The target was an alpha/beta hydrolase from Stackebrandtia, or possibly one domain of it. The site lay across two helical stretches and their neighbouring loops, with nonpolar side chains bordered by polar ones. All structures and binding effects described here were computed, and none was measured.

Target sequence: MSMRRIVSIPGMNFGPHQPLLFLVRLAAKARNLPCDALTWEDDPASPGGSDELCSGWVNDRVGTRLAELPDEPVLLAGKSLGSYASVIAAERDLPAIWFTPLLGSSIITAALAKASAPMLLIGGTGDSTWDSDVARRLSPHVLEIPDADHGLVVPDRPLADYGATLGRVGTAVEDFLDRLS

The starting minibinder had 65 residues: VSKEMREKMENDDDLWLNLMLKAMGYPVDVDAVAKKHGITRDEFMEMASAAEDWLLDIVNNSDKY

A model of the two together, with the target as the first chain:
């Protein structure tokens, strides 16, 4: 069953126009897939400070958006805080792309471990929320950017180096989407 | 950039891609892109400068993203 739509879930300060989720939207457009992007910038409520509160906050909003969309196969693409949507992905057997997933969360890692649909995990070895061994145990599809931080940026490098990193991310996203088609 | 220009940047994926490419130093046919999107060359360059500032903020402040 081929996916018919992508839903992107941002991080707290990370909108759908920022490069990682934007690359997913471009890859979707090239494949004639609608991409529906959630945003947090205008949301008056903030997520709580606990694993449980963050999970509830994110998944209530993702669940509401999914209920408003056609009942079609969906891929979820989430960044950082947005990786709490792994709970819904696991419950509904949805393929997913997770950028800088919060692997310190027991809720997220339990959801990722339970997932049976394919998932792509993308993270940096300089990101304290990323664990290389955990990620590779969770999925055969892992892109790891050496020394990159939570923004997938290698610190103290020219802007062109960030462009090269985005090229690697875009290739991984396209290859993953093509594997599912 | 004006609110109107920012909204145009955010709601047109082709324009936004070209602005990011220009900001990152890739070759972009500025006159052709500006004509396609109904803006002046100067407006495109102002938008590209804003995109560059935004990318530099991400690169220099990536721990908050």
């Amino acid at each position: 069953m081929s996916m018919r739509r992508i839903v992107s879930i941002p991080g707290m300060n990370f909108g759908p126009h920022q490069p990682l989720l934007f690359l997913v939207r471009l890859a979707a457009k090239a494949r004639n897939l609608p991409c529906d992007a959630l945003t947090w910038e205008d949301d008056p409520a903030s997520p709580g400070g606990s694993d449980e509160l963050c999970s509830g906050w994110v998944n209530d909003r993702v669940g509401t958006r999914l209920a408003e969309l056609p009942d079609e196969p969906v891929l979820l693409a989430g960044k950082s805080l947005g990786s709490y949507a792994s709970v819904i992905a696991a419950e509904r057997d949805l393929p997913a792309i997770w950028f800088t997933p919060l692997l310190g969360s027991s809720i997220i890692t339990a959801a990722l471990a339970k997932a049976s649909a394919p998932m792509l995990l993308i993270g940096g070895t300089g990101d304290s929320t990323w664990d290389s061994d955990v990620a590779r145990r969770l999925s055969p599809h892992v892109l790891e950017i050496p020394d990159a931080d939570h923004g997938l940026v290698v610190p103290d490098r020219p802007l062109a180096d960030y462009g090269a990193t985005l090229g690697r991310v875009g290739t991984a996203v396209e290859d993953f989407l093509d594997r599912l088609s | 950039v004006s609110k109107e220009m920012r909204e145009k940047m955010e709601n047109d994926d082709d324009l936004w891609l070209n602005l990011m490419l220009k900001a990152m130093g890739y070759p972009v046919d500025v006159d052709a892109v500006a004509k396609k999107h109904g803006i002046t060359r100067d407006e495109f360059m102002e938008m590209a400068s804003a995109a560059e500032d935004w990318l530099l903020d991400i690169v220099n402040n990536s721990d908050k993203y």

Each design changed the binder and was compared with the incumbent, the best design up to that point. The first incumbent was the starting sequence, which could not be placed on the target with confidence.

The first design carried D13M+D14N, and predicted binding was unchanged. Removing these negative charges from the binder's second helix left its position just as uncertain, so there were no reliable contacts to interpret.

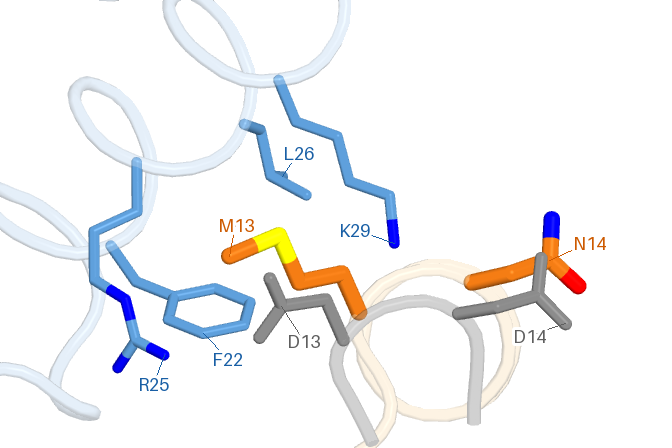
D13M+D14N near target F22, R25, L26 and K29, with old side chains in gray, new ones in orange and target residues in blue, as in all close-ups. Here and below, any dashes link polar atoms that lie close in one sampled model; only those that persist from model to model count as bonds in the text.

E10D, in the first helix, left the score about where it was. The shorter acid was modelled with a backbone hydrogen bond to target H17, but this brought no advantage, and the starting sequence stayed.

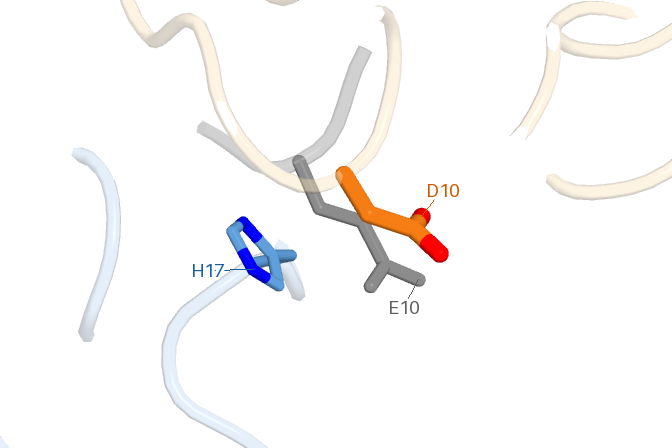
E10D beside target H17.

With W54Y, in the fourth helix, the predicted effect was strongly positive. The binder now took up a defined position, with Y54 hydrogen bonded to the backbone of target Q18. Tyrosine is smaller than tryptophan and ends in a hydroxyl, so it may have fitted better against this loop. This design became the incumbent.

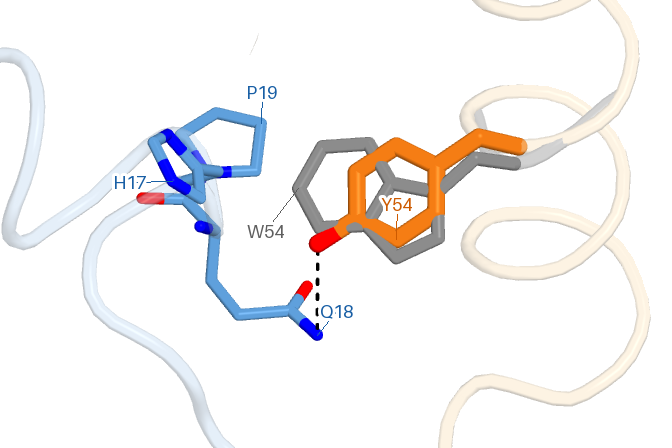
W54Y with target H17, Q18 and P19.

K64S made no appreciable difference to predicted binding. Near the binder's C-terminus, the lysine had only grazed target M12 and N13. The serine made a backbone hydrogen bond to N13, and binder S62 gained one to target G151, but the change was not kept.

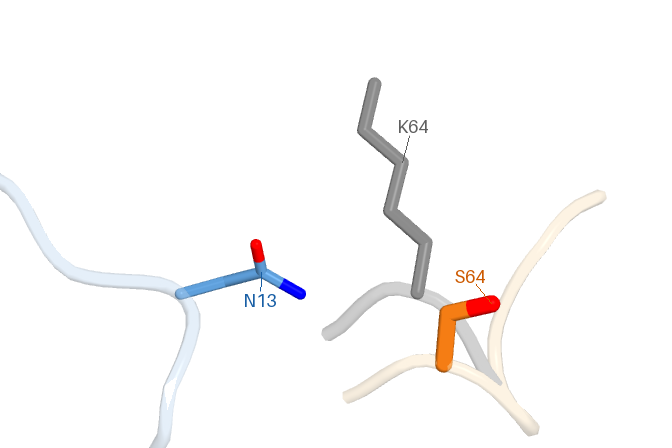
K64S beside target N13.

E10K+L17R was predicted to bind more weakly. Binder position 10 kept its backbone hydrogen bond to target H17 but stopped packing against it. Binder L17 had rested on target F22 and L26, whereas arginine reached only L26. A charged group probably suited this greasy patch poorly, although either change could have been responsible.

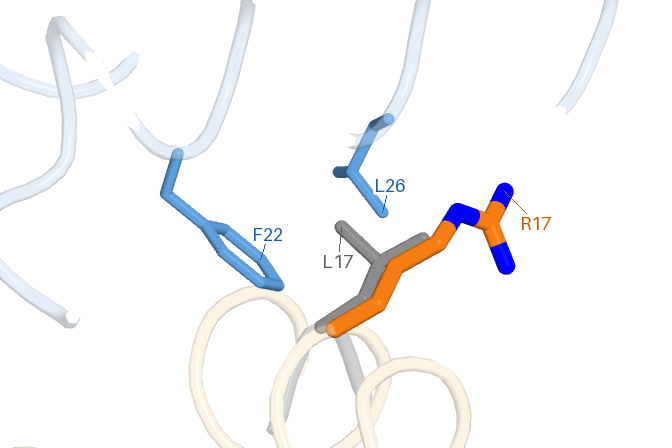
L17R with target F22 and L26.

For E10D+E52K, predicted binding was improved, and both changes entered the incumbent. Binder D10 still lay against target H17 but lost the backbone hydrogen bond, while K52, like the glutamate before it, only brushed target L159. Elsewhere, binder Y26 gained a hydrogen bond to the backbone of target A160. The local contacts did not explain the gain, and because E10D had been tested alone only before the binder had a settled position, neither change could take the credit.

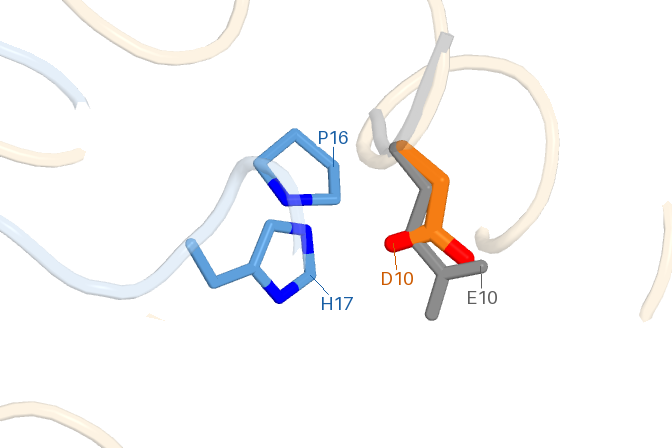
E10D with target P16 and H17.

D13N+Y26M was predicted to weaken binding greatly. Binder N13 still touched target F22, but the aspartate's salt bridge to target R25 became a hydrogen bond. The loop residue Y26 had packed against target A160 and G163 and hydrogen bonded to the backbone of A160 and A164; methionine held no lasting contact. Binder W16 gained a backbone partner in target H17, while Y54 lost its bond to target Q18. Both the lost charge and the lost ring plausibly mattered.

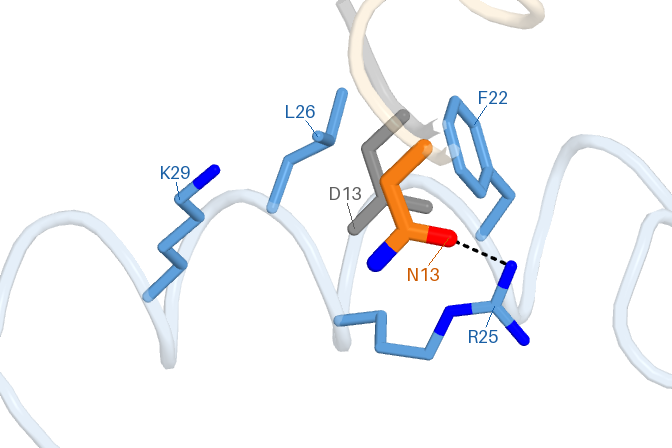
D13N with target F22, R25, L26 and K29.

M24L+Y54F had an essentially neutral predicted effect and was not kept. Binder M24 had spread over target L159, Y162, G163 and L166, whereas leucine reached only L159 and G163. Binder F54, lacking the hydroxyl, packed against target Q18 instead of hydrogen bonding to it. Binder Y26 and L55 lost contacts while W16, K52 and I58 gained some, perhaps in compensation. The hydroxyl at 54 was therefore dispensable, at least in this combination.

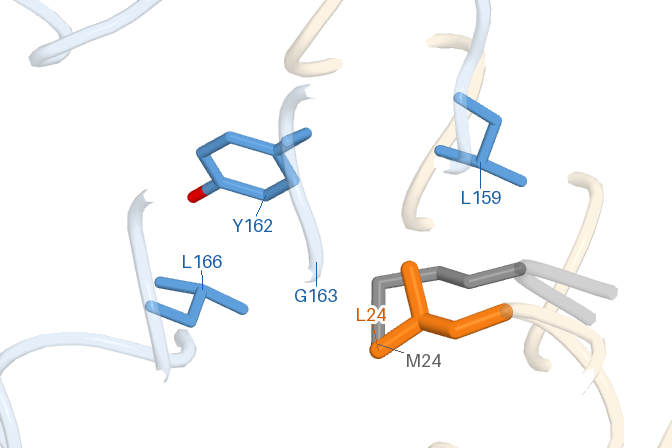
M24L with target L159, Y162, G163 and L166.

D13W+Y65S was far inferior by the score, and the binder could no longer be placed reliably. Tryptophan replaced the acid that had paired with target R25. The terminal Y65 had only skimmed target M12, K79, S80 and H150, making position 13 the likelier cause, though this was not isolated.

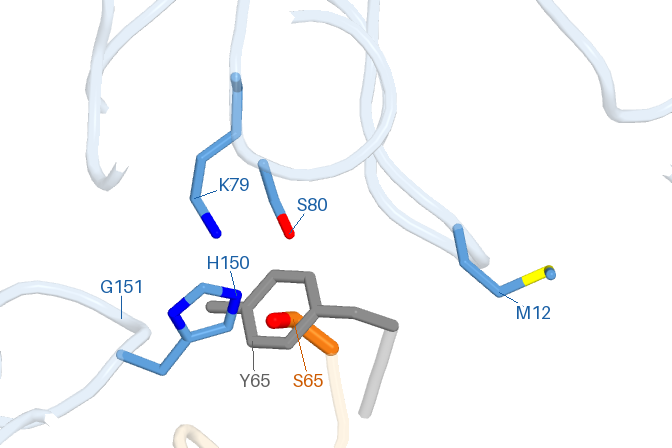
Y65S with target M12, K79, S80, H150 and G151.

With Y65F alone, predicted binding was about the same, and the incumbent stood. The tyrosine's glancing contacts gave way to a backbone hydrogen bond to target K79, suggesting that the terminal hydroxyl contributed little.

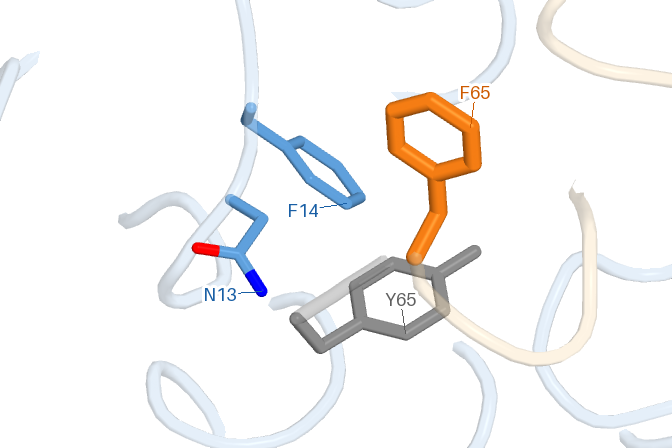
Y65F near target N13 and F14, with the old binder laid onto the new pose.

W16T reduced predicted binding. In the binder's second helix, the tryptophan had lain against both target H17 and F22, while threonine touched only F22. The broad indole ring probably covered surface that a small side chain could not.

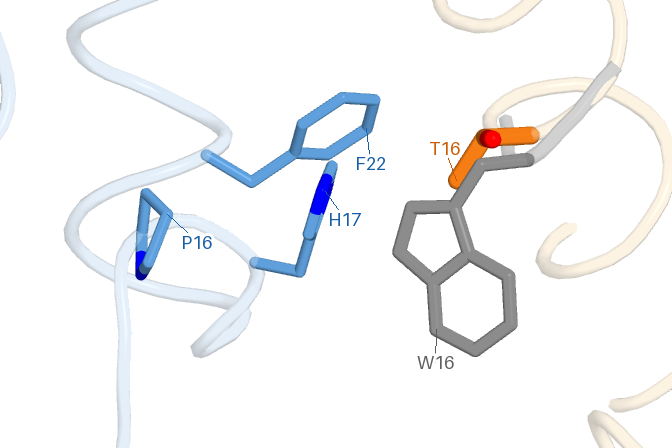
W16T with target P16, H17 and F22.

The predicted effect of M9Q+Y54F was negative. Binder position 9 moved from a faint contact with target H17 to faint ones with R25 and K29, and F54 again traded the hydrogen bond to target Q18 for packing. Binder D10 gained a salt bridge to target K29 and W16 a hydrogen bond to the H17 backbone, but binder M20 and I58 both left target P19. Uncovering that proline may have been costly. Since Y54F had been tolerated alongside M24L, it could not be blamed alone.

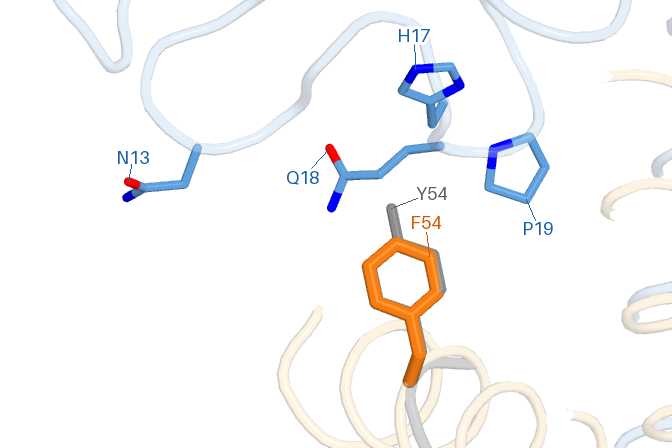
Y54F with target N13, H17, Q18 and P19.

L55K was predicted to bind far more weakly. The leucine, in the binder's fourth helix, had packed against target L159; with lysine, no dependable binding position remained. The likely reason was that a charge, which is costly to bury, had replaced a nonpolar contact.

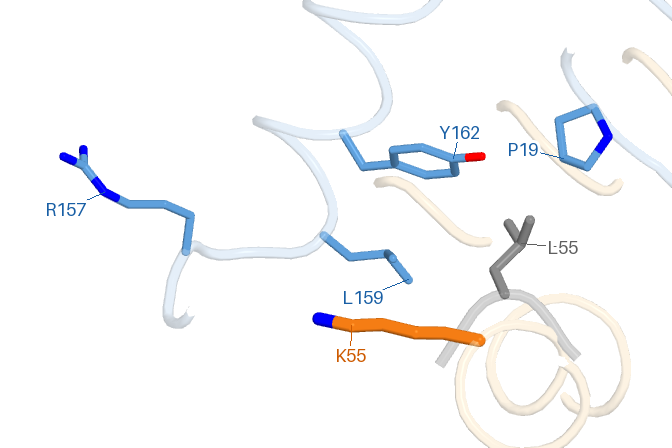
L55K laid onto the earlier design's pose, with target P19, R157, L159 and Y162.

I58L+Y65F was predicted to strengthen binding, and both changes were carried forward. Binder I58 had touched target P19, and leucine reached Y162 as well. Binder F65 remained marginal, brushing target M12, N13 and H150. Because Y65F alone had been neutral on the same incumbent, I58L probably supplied the gain, its different branching letting it span both target rings.

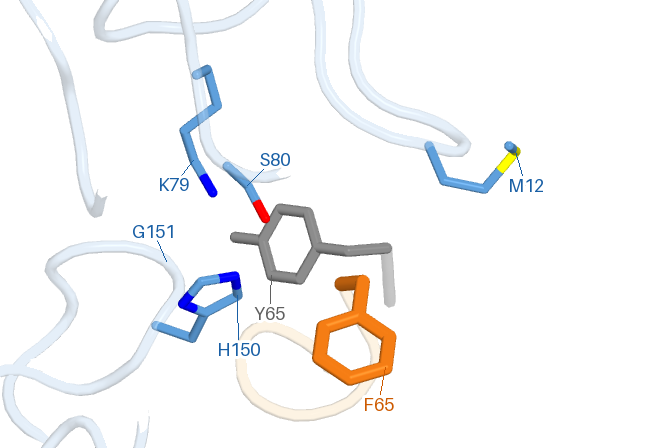
Y65F with target M12, K79, S80, H150 and G151.

D13S+Y54H had a strongly negative predicted effect, and the binder's placement became uncertain. Serine could not form the salt bridge to target R25, and histidine offered a smaller, more polar ring than the tyrosine that had bonded to target Q18. Their separate contributions were unknown.

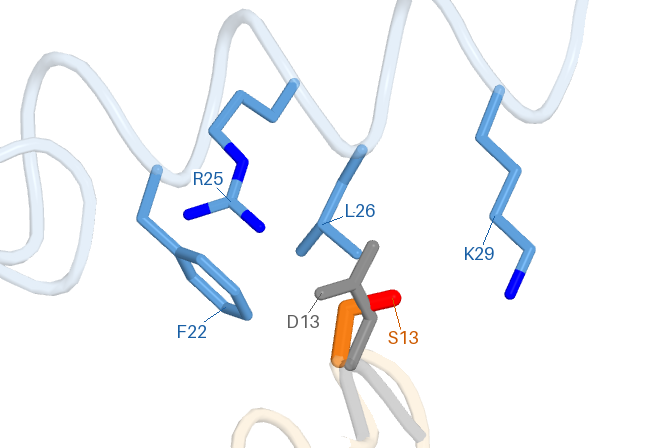
D13S with target F22, R25, L26 and K29.

For M9Y+Y54S, predicted binding was greatly reduced. Binder Y9 only grazed target H17, as methionine had, but S54 lost the bond to target Q18 and made no persistent contact. Binder V59 also left target L159, and a new salt bridge from binder D13 to target K29 did not compensate. This suggested that a hydroxyl at 54 was of little use without the ring's reach and bulk.

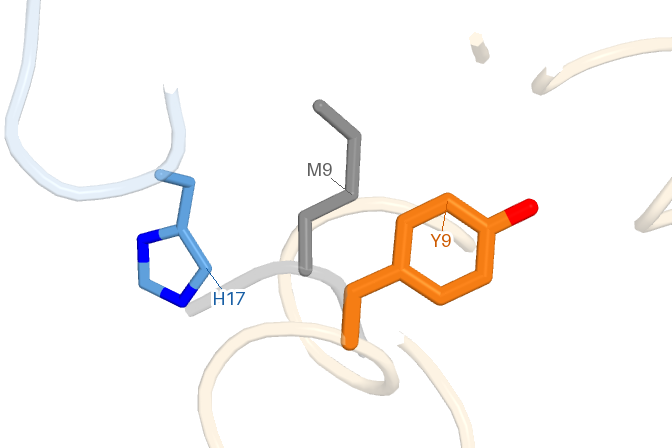
M9Y beside target H17.

The best design overall combined E10D+E52K+W54Y+I58L+Y65F. It was far superior to the start by the score and had a confidently predicted interface.

Its sequence was: VSKEMREKMDNDDDLWLNLMLKAMGYPVDVDAVAKKHGITRDEFMEMASAAKDYLLDLVNNSDKF

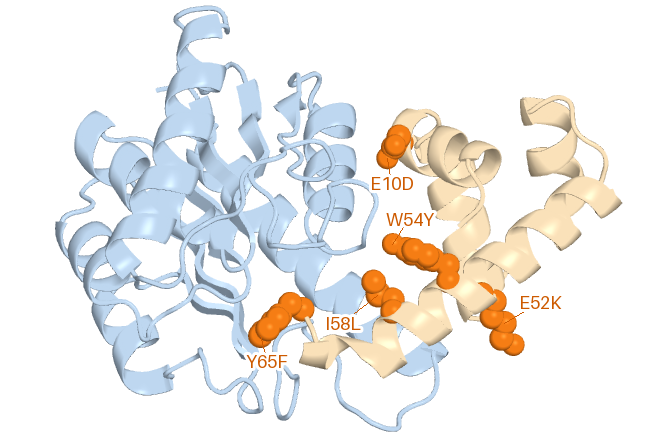
The final complex, with the target in pale blue, the binder in pale orange and side chains differing from the start as orange spheres.

The predictions favored a nonpolar binder face with polar anchors at its edges. Binder W16, L17 and M20 covered target F22, with the large ring at 16 preferred over threonine. Binder M24, L55, L56 and V59 gathered around target L159, and leucine at 58 spanned target P19 and Y162. At the edges, the favored residues were an acid at binder 13 facing target R25, a tyrosine at 26 reaching the backbone of target A160 and A164, and a six-membered aromatic ring at 54, most reliably tyrosine, beside target Q18. Binder S62 added a hydrogen bond to target D149, while positions 64 and 65 appeared more tolerant.

The predictions argued against lysine at 55 and against shrinking 16 or restoring tryptophan at 54. On the weaker evidence of paired changes, they also disfavored arginine at 17, methionine at 26, histidine or serine at 54, and removing the acid at 13 once the binder had a settled position.